The target was the UBX domain of human FAS-associated factor 2.

Target sequence: DDPESVKIIFKLPNDSRVERRFHFSQSLTVIHDFLFSLKESPEKFQIEANFPRRVLPCIPSEEWPNPPTLQEAGLSHTEVLFV

Starting nanobody (VHH), numbered sequentially along the chain: QVQLVESGGGLVQPGGSLRLSCAASGFNFGWYAMNWVRQPPGKGLEWVSGILPSGYFATYADSVEGRFTIIRDNDKKMVYLQMTSLKTEDTAVYYCAKDKEPGGSRDRGGPGLWSEGQGTQVTVSS

Folding the sequences together gives this model.
């Protein structure tokens, strides 16, 4: 197993799930971009993690002008994210 | 002030290749999807390709898919369009365009895009 790899399982609002591997060094923006690229993604969505429960800053904003990496956001090697 | 400067155009024969460049400044480059649009002679603007902020997800118009590749370099604030297997119908002025909203837009070529560059001419002719 690649120690830099993160497997993310996305729980989508329509009760479906998708999974994709990312790297810890990638910005959280890659998560937004992946979900945005899906044909059935909503126009607007939030991405939440557990432990602690929180909304991940996957799009730049005044509060988060430079979204953190997956590593900086504290994601595990296998992570479930809720959309 | 947003500036987008296109370069790399030229005269090529059918079947040839070119690589277009776009240098971006004056905005938070990594916040926005970037696009190439083109204007063939005597016609309106046509969306060609787009790439999401991370650089990992690109889309293409049907007429260019398989022949053109869009790439971005967020460190250098550059967008590229690698064109291969060029056809006479690819003749156009090519413009680099920024999405209006952070994160990207699903409105390809409408009021959601912004371009102020002079473009770069691509001419494909025998």
């Amino acid at each position: 197993d690649d120690p830099e790899s993160v497997k993310i399982i996305f729980k989508l609002p329509n009760d479906s799930r998708v999974e994709r591997r990312f790297h810890f060094s990638q910005s959280l923006t890659v998560i937004h971009d992946f979900l945005f690229s899906l044909k059935e993604s909503p126009e607007k969505f939030q991405i939440e993690a557990n432990f602690p429960r929180r909304v991940l800053p996957c799009i730049p904003s005044e509060e988060w002008p430079n979204p953190p990496t997956l590593q900086e956001a504290g994601l595990s090697h296998t992570e479930v994210l809720f959309v | 002030q947003v500036q987008l400067v296109e370069s790399g155009g030229g005269l090529v024969q059918p079947g040839g290749s070119l690589r277009l460049s776009c240098a971006a400044s004056g905005f938070n480059f990594g916040w926005y999807a970037m696009n190439w649009v083109r204007q063939p002679p005597g016609k309106g603007l046509e969306w060609v390709s787009g790439i999401l902020p991370s650089g990992y997800f690109a889309t293409y118009a049907d007429s260019v898919e398989g022949r053109f590749t869009i790439i971005r370099d967020n460190d250098k604030k550059m967008v590229y369009l690698q064109m291969t297997s060029l056809k006479t119908e690819d003749t156009a002025v090519y413009y680099c365009a920024k999405d209006k909203e952070p994160g990207g837009s699903r409105d390809r070529g409408g009021p959601g895009l912004w371009s102020e560059g002079q473009g770069t001419q691509v001419t494909v002719s025998s």

All structures were predicted, and the binding outcomes were computed from them rather than measured.

The first variant, E101N, came out slightly ahead of the starting nanobody in the prediction. Neither the glutamate nor the asparagine kept a steady contact with the target. The change removed a negative charge from the binder's CDR3 loop, but the contacts did not explain the small gain. E101N was carried forward.

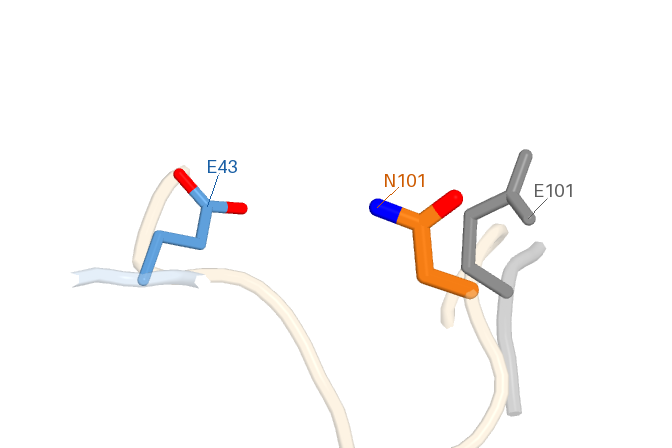
E101N is shown beside target E43, with the old side chain in gray, the new one in orange and the target in blue. Throughout, dashed lines are the polar contacts of just the one model drawn; only those that persist from model to model count as bonds in the text.

W31F made the binder far less likely to bind, by the model, and was dropped. The tryptophan, in CDR1, had rested against target loop residues P60, S61 and P65 and formed a hydrogen bond to the P65 backbone. With phenylalanine, the binder could not be placed reliably. The smaller ring has no hydrogen-bond donor, so the loss of that bond and a poorer fit may both have contributed.

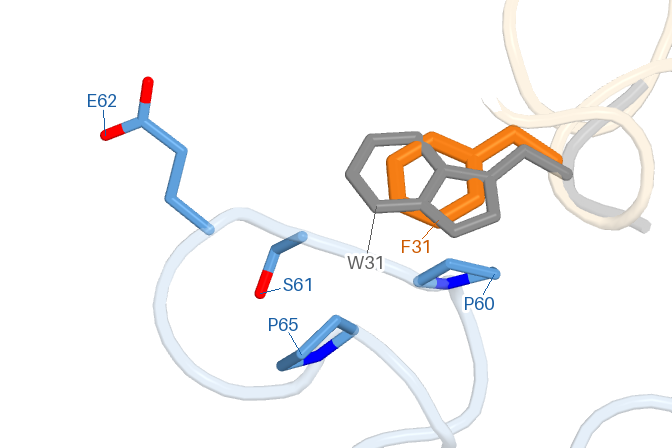
W31F is shown with target P60, S61, E62 and P65.

With R106L, predicted affinity decreased sharply. The CDR3 arginine had lain against target F36 and donated hydrogen bonds to the backbones of F36 and S41 and to the S41 side chain. A leucine side chain can make none of those bonds, which probably explained why no convincing complex emerged. Arginine stayed in place.

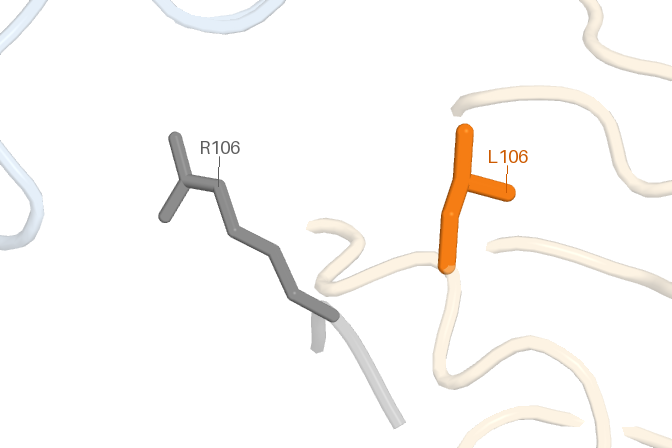
R106L is shown with the old binder laid onto the new pose and no target residue close enough to draw.

The double change P102R/R106K was predicted to be beneficial and became the best design so far. Binder P102 had only grazed target I59 and P60, whereas R102 formed a salt bridge with target E62. K106 lay along target F36, S41 and E43, with hydrogen bonds to the F36 and L38 backbones, to S41, and from its own backbone to E43. Both positions gained contacts, so this variant alone could not divide the credit.

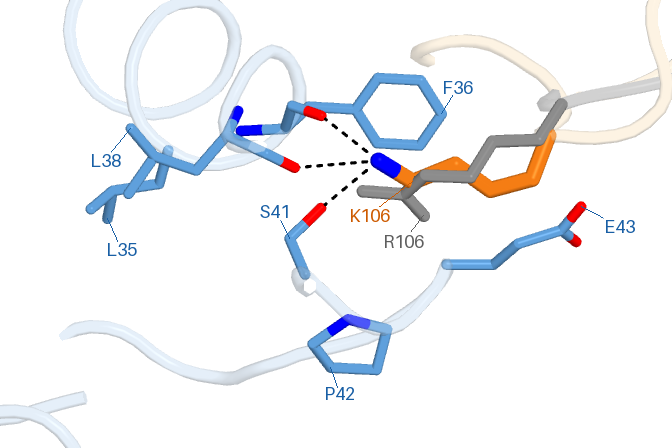
R106K is shown among target L35, F36, L38, S41, P42 and E43.

G103H came out behind the best design so far in the prediction and was not kept. The glycine had made only glancing contact with target H32 and F36. Histidine settled against target H32 and I59, but the salt bridge between binder R102 and target E62 disappeared. A side chain here may have shifted the loop enough to cost more than the added contact returned.

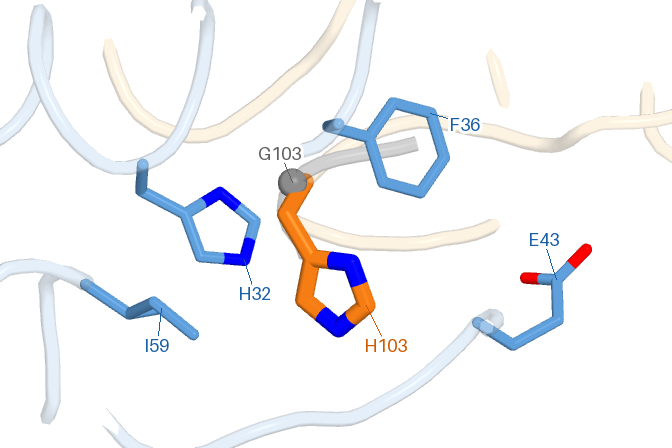
G103H is shown with target H32, F36, E43 and I59.

Y56E left predicted affinity about the same. Glutamate touched target V30 just as the CDR2 tyrosine had, suggesting that this contact did not require an aromatic ring. The salt bridge from binder R102 to target E62 was lost here too, without a clear penalty, so its presence alone did not decide the outcome. The design retained Y56.

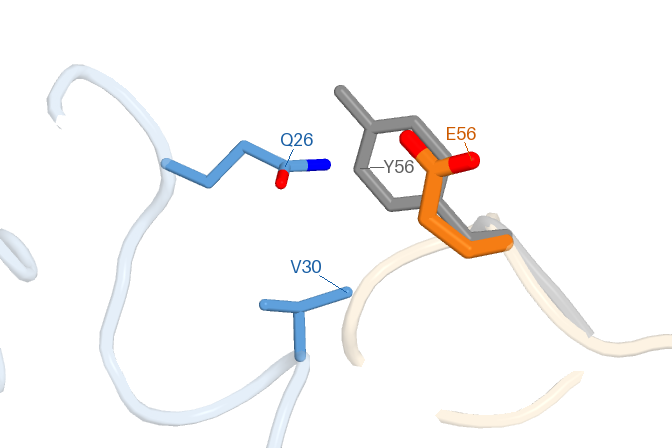
Y56E is shown next to target Q26 and V30.

G104Y was predicted to be neutral. Where glycine had just brushed target F36, tyrosine covered H32, D33 and F36 on the target helix and hydrogen-bonded to D33. Binder S54 also gained contact with target T29, and binder Y56 a hydrogen bond to target Q26. However, binder L52 lost contact with target F36, and R102 lost its salt bridge. The gains and losses apparently cancelled, and glycine remained.

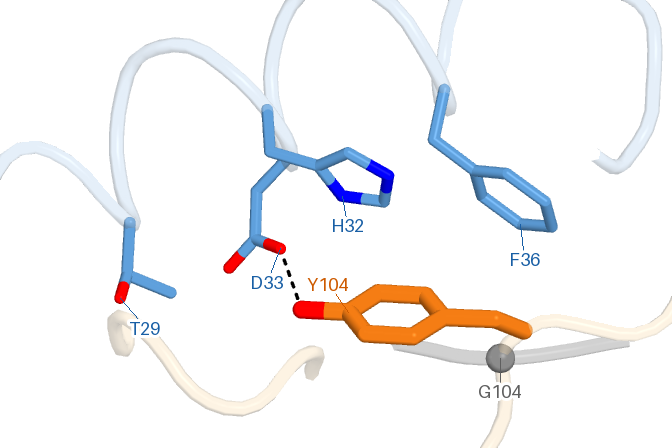
G104Y is shown with target T29, H32, D33 and F36.

F57R fell far behind in the prediction and was discarded. The CDR2 phenylalanine had sat against target R20, on a strand, and D33, F34 and S37, on the helix. The arginine variant had no dependable bound position. It probably suffered from losing the ring's fit, and perhaps from bringing a positive charge near target R20.

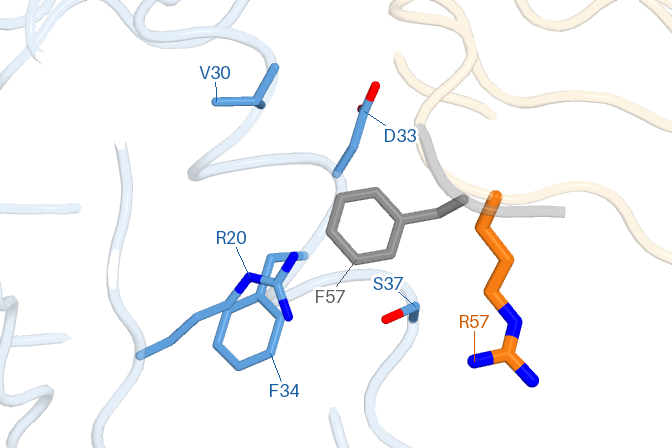
F57R is shown with target R20, V30, D33, F34 and S37.

The F57L/R102L variant was far less likely to bind, by the model, and neither change was kept. It removed both the ring that met target R20, D33, F34 and S37 and the charge that paired with target E62, leaving the binder's placement uncertain. The result was consistent with a need for phenylalanine at 57, but either change could have contributed.

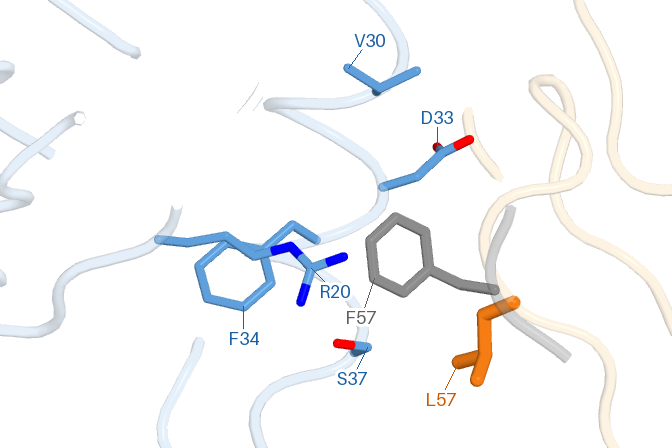
F57L is shown amid target R20, V30, D33, F34 and S37.

Predicted affinity decreased with R102A/K106R, so the best design so far stood. Alanine gave up the salt bridge to target E62 and only skimmed I59 and P60. R106 still lay against target F36 and hydrogen-bonded to S41 and P42, but lacked lysine's contacts with L38 and E43. Elsewhere, binder F57 gained contact with target V30, while binder S54 no longer pressed against target D33. This comparison did not separate the two changes.

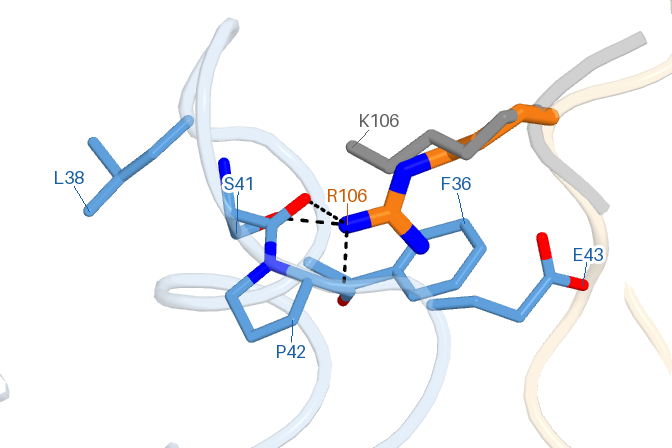
K106R is shown with target F36, L38, S41, P42 and E43.

W31I/G103L was predicted to be deleterious and was set aside. Isoleucine stayed against the target loop at P60, S61, E62 and P65, but lacked tryptophan's hydrogen bond, while L103 leaned on target H32. New contacts linked binder Y32 to target E62, binder S54 to target T29, and binder K106 to the target S41 backbone. As with G103H, the R102 salt bridge vanished, although the decline could not be assigned to either change alone.

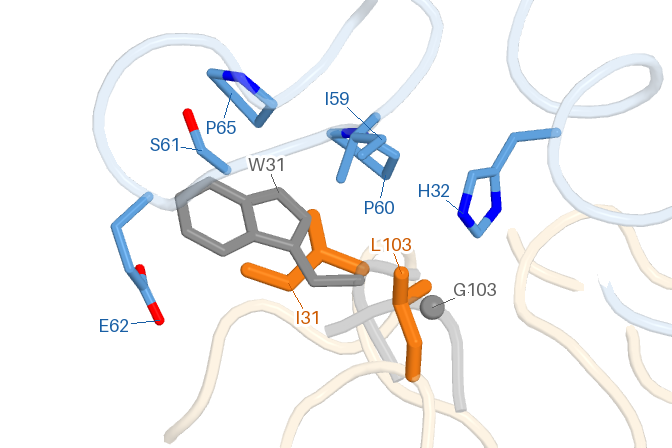
W31I/G103L is shown with target H32, I59, P60, S61, E62 and P65.

R102A on its own came out behind in the prediction. The salt bridge to target E62 gave way to no lasting contact, and a new hydrogen bond from binder N101 to target E43 did not make up the difference. This isolated a contribution from R102, plausibly its long, positively charged side chain reaching the acidic target loop. The arginine was retained.

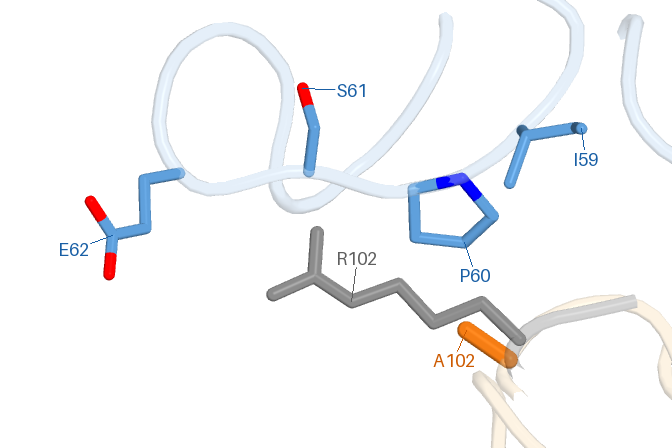
R102A is shown beside target I59, P60, S61 and E62.

With P53L/G109R, predicted affinity increased, and both changes were carried forward. The CDR2 proline had scarcely met target D33. Leucine, which has the backbone NH that proline lacks, made a backbone hydrogen bond to D33 and also reached target P60. Binder S54 and F57 lost close packing with target D33 and S37, respectively. Position 109 had no steady target contact before or after, so the contacts pointed toward L53, but no variant tested either change alone.

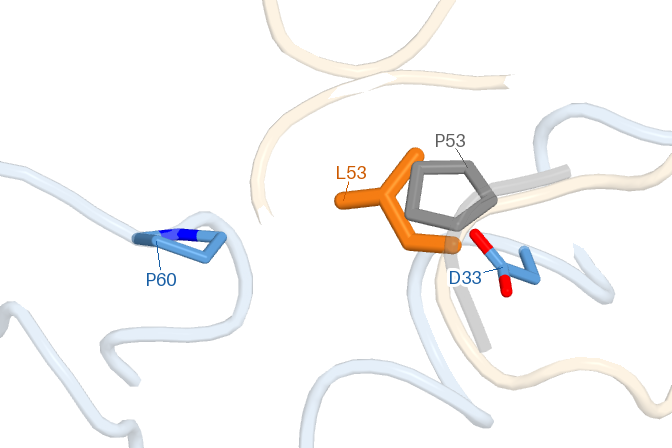
P53L is shown with target D33 and P60.

K106R alone came out about level with the best design so far in the prediction. Lysine had hydrogen-bonded to target F36, L38, S41 and E43; arginine bonded to the backbones of F36, P42 and E43 and still rested against F36. Binder Y56 lost its contact with target Q26. Either basic residue seemed to suit this site, suggesting that position 102 had mattered more in the earlier paired changes at 102 and 106. Lysine stayed.

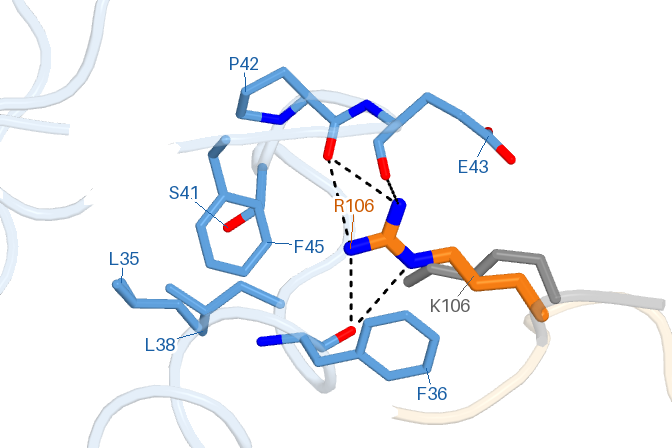
K106R is shown among target L35, F36, L38, S41, P42, E43 and F45.

L113H made the nanobody slightly more likely to bind, by the model, and was adopted. Neither leucine nor histidine, near the end of CDR3, made a persistent contact with the target, so the interface offered no explanation for the small shift.

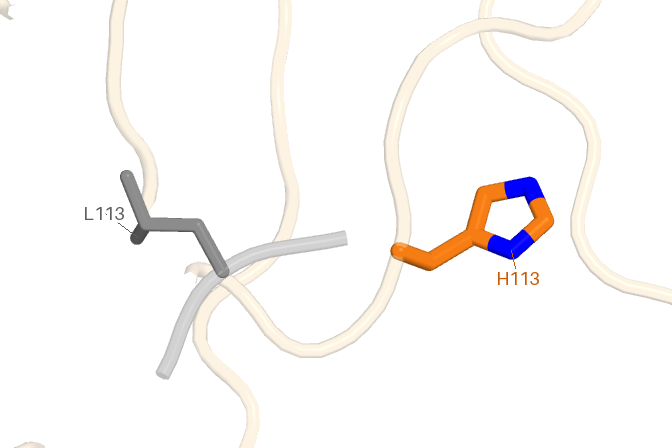
L113H is shown with the old binder superimposed on the new pose and no target residue near enough to draw.

L53H/K106M was predicted to be strongly deleterious and was not kept. L53 had engaged target D33 and P60, and K106 had engaged target F36, L38, S41 and E43; with both replaced, no reliable binding arrangement remained. Methionine approaches lysine in length but lacks its charge and side-chain hydrogen-bond donors. The outcome echoed R106L, though histidine at 53 may also have been harmful.

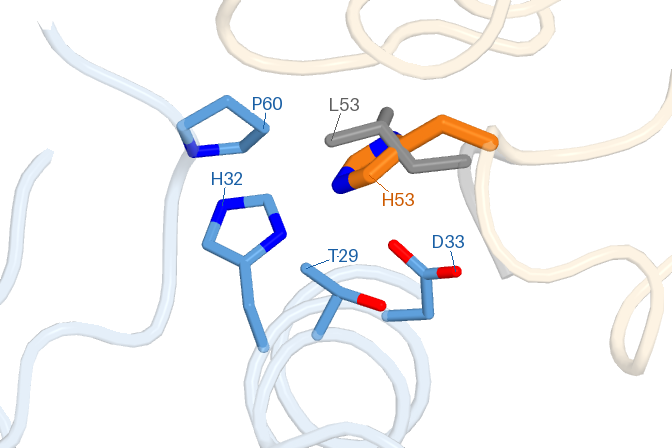
L53H is shown with target T29, H32, D33 and P60.

The best design overall carried P53L/E101N/P102R/R106K/G109R/L113H. It came out far ahead of the starting nanobody in the prediction, with moderate confidence in the modelled interface.

Final sequence: QVQLVESGGGLVQPGGSLRLSCAASGFNFGWYAMNWVRQPPGKGLEWVSGILLSGYFATYADSVEGRFTIIRDNDKKMVYLQMTSLKTEDTAVYYCAKDKNRGGSKDRRGPGHWSEGQGTQVTVSS

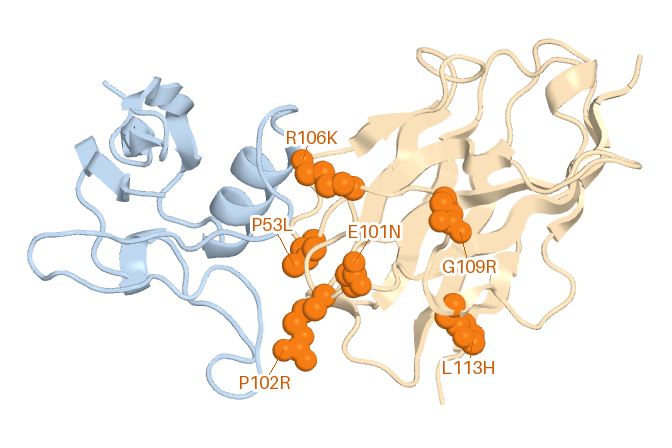
The whole final complex is shown with the target in pale blue, the binder in pale orange and the side chains that differ from the start as orange spheres.

Taken together, the predictions favored a binder that covered the target helix around D33 and F36 and held the loops near it. Binder position 106 called for a long, basic hydrogen-bond donor, lysine or arginine, to meet target F36 and the backbone of the following loop. Position 57 did best with phenylalanine against target R20, D33 and F34. At the target loop from P60 to P65, the preferred binder residues were tryptophan at 31, offering both a broad surface and a hydrogen bond, and arginine at 102, opposite E62. Binder L52, L53 and S54 surrounded target D33, the last two donating hydrogen bonds, although the predicted benefit of L53 was seen only together with G109R.

The predictions disfavored nonpolar residues at binder position 106, alanine at 102, and every tested replacement of W31 or F57. Glycine appeared the safer choice at 103, where its backbone hydrogen-bonded to target H32 in the final design. Positions 56 and 104 each tolerated a change without benefit, and the variants at 103 and 104 showed that extra contact did not necessarily raise predicted affinity when existing interactions were lost along with it.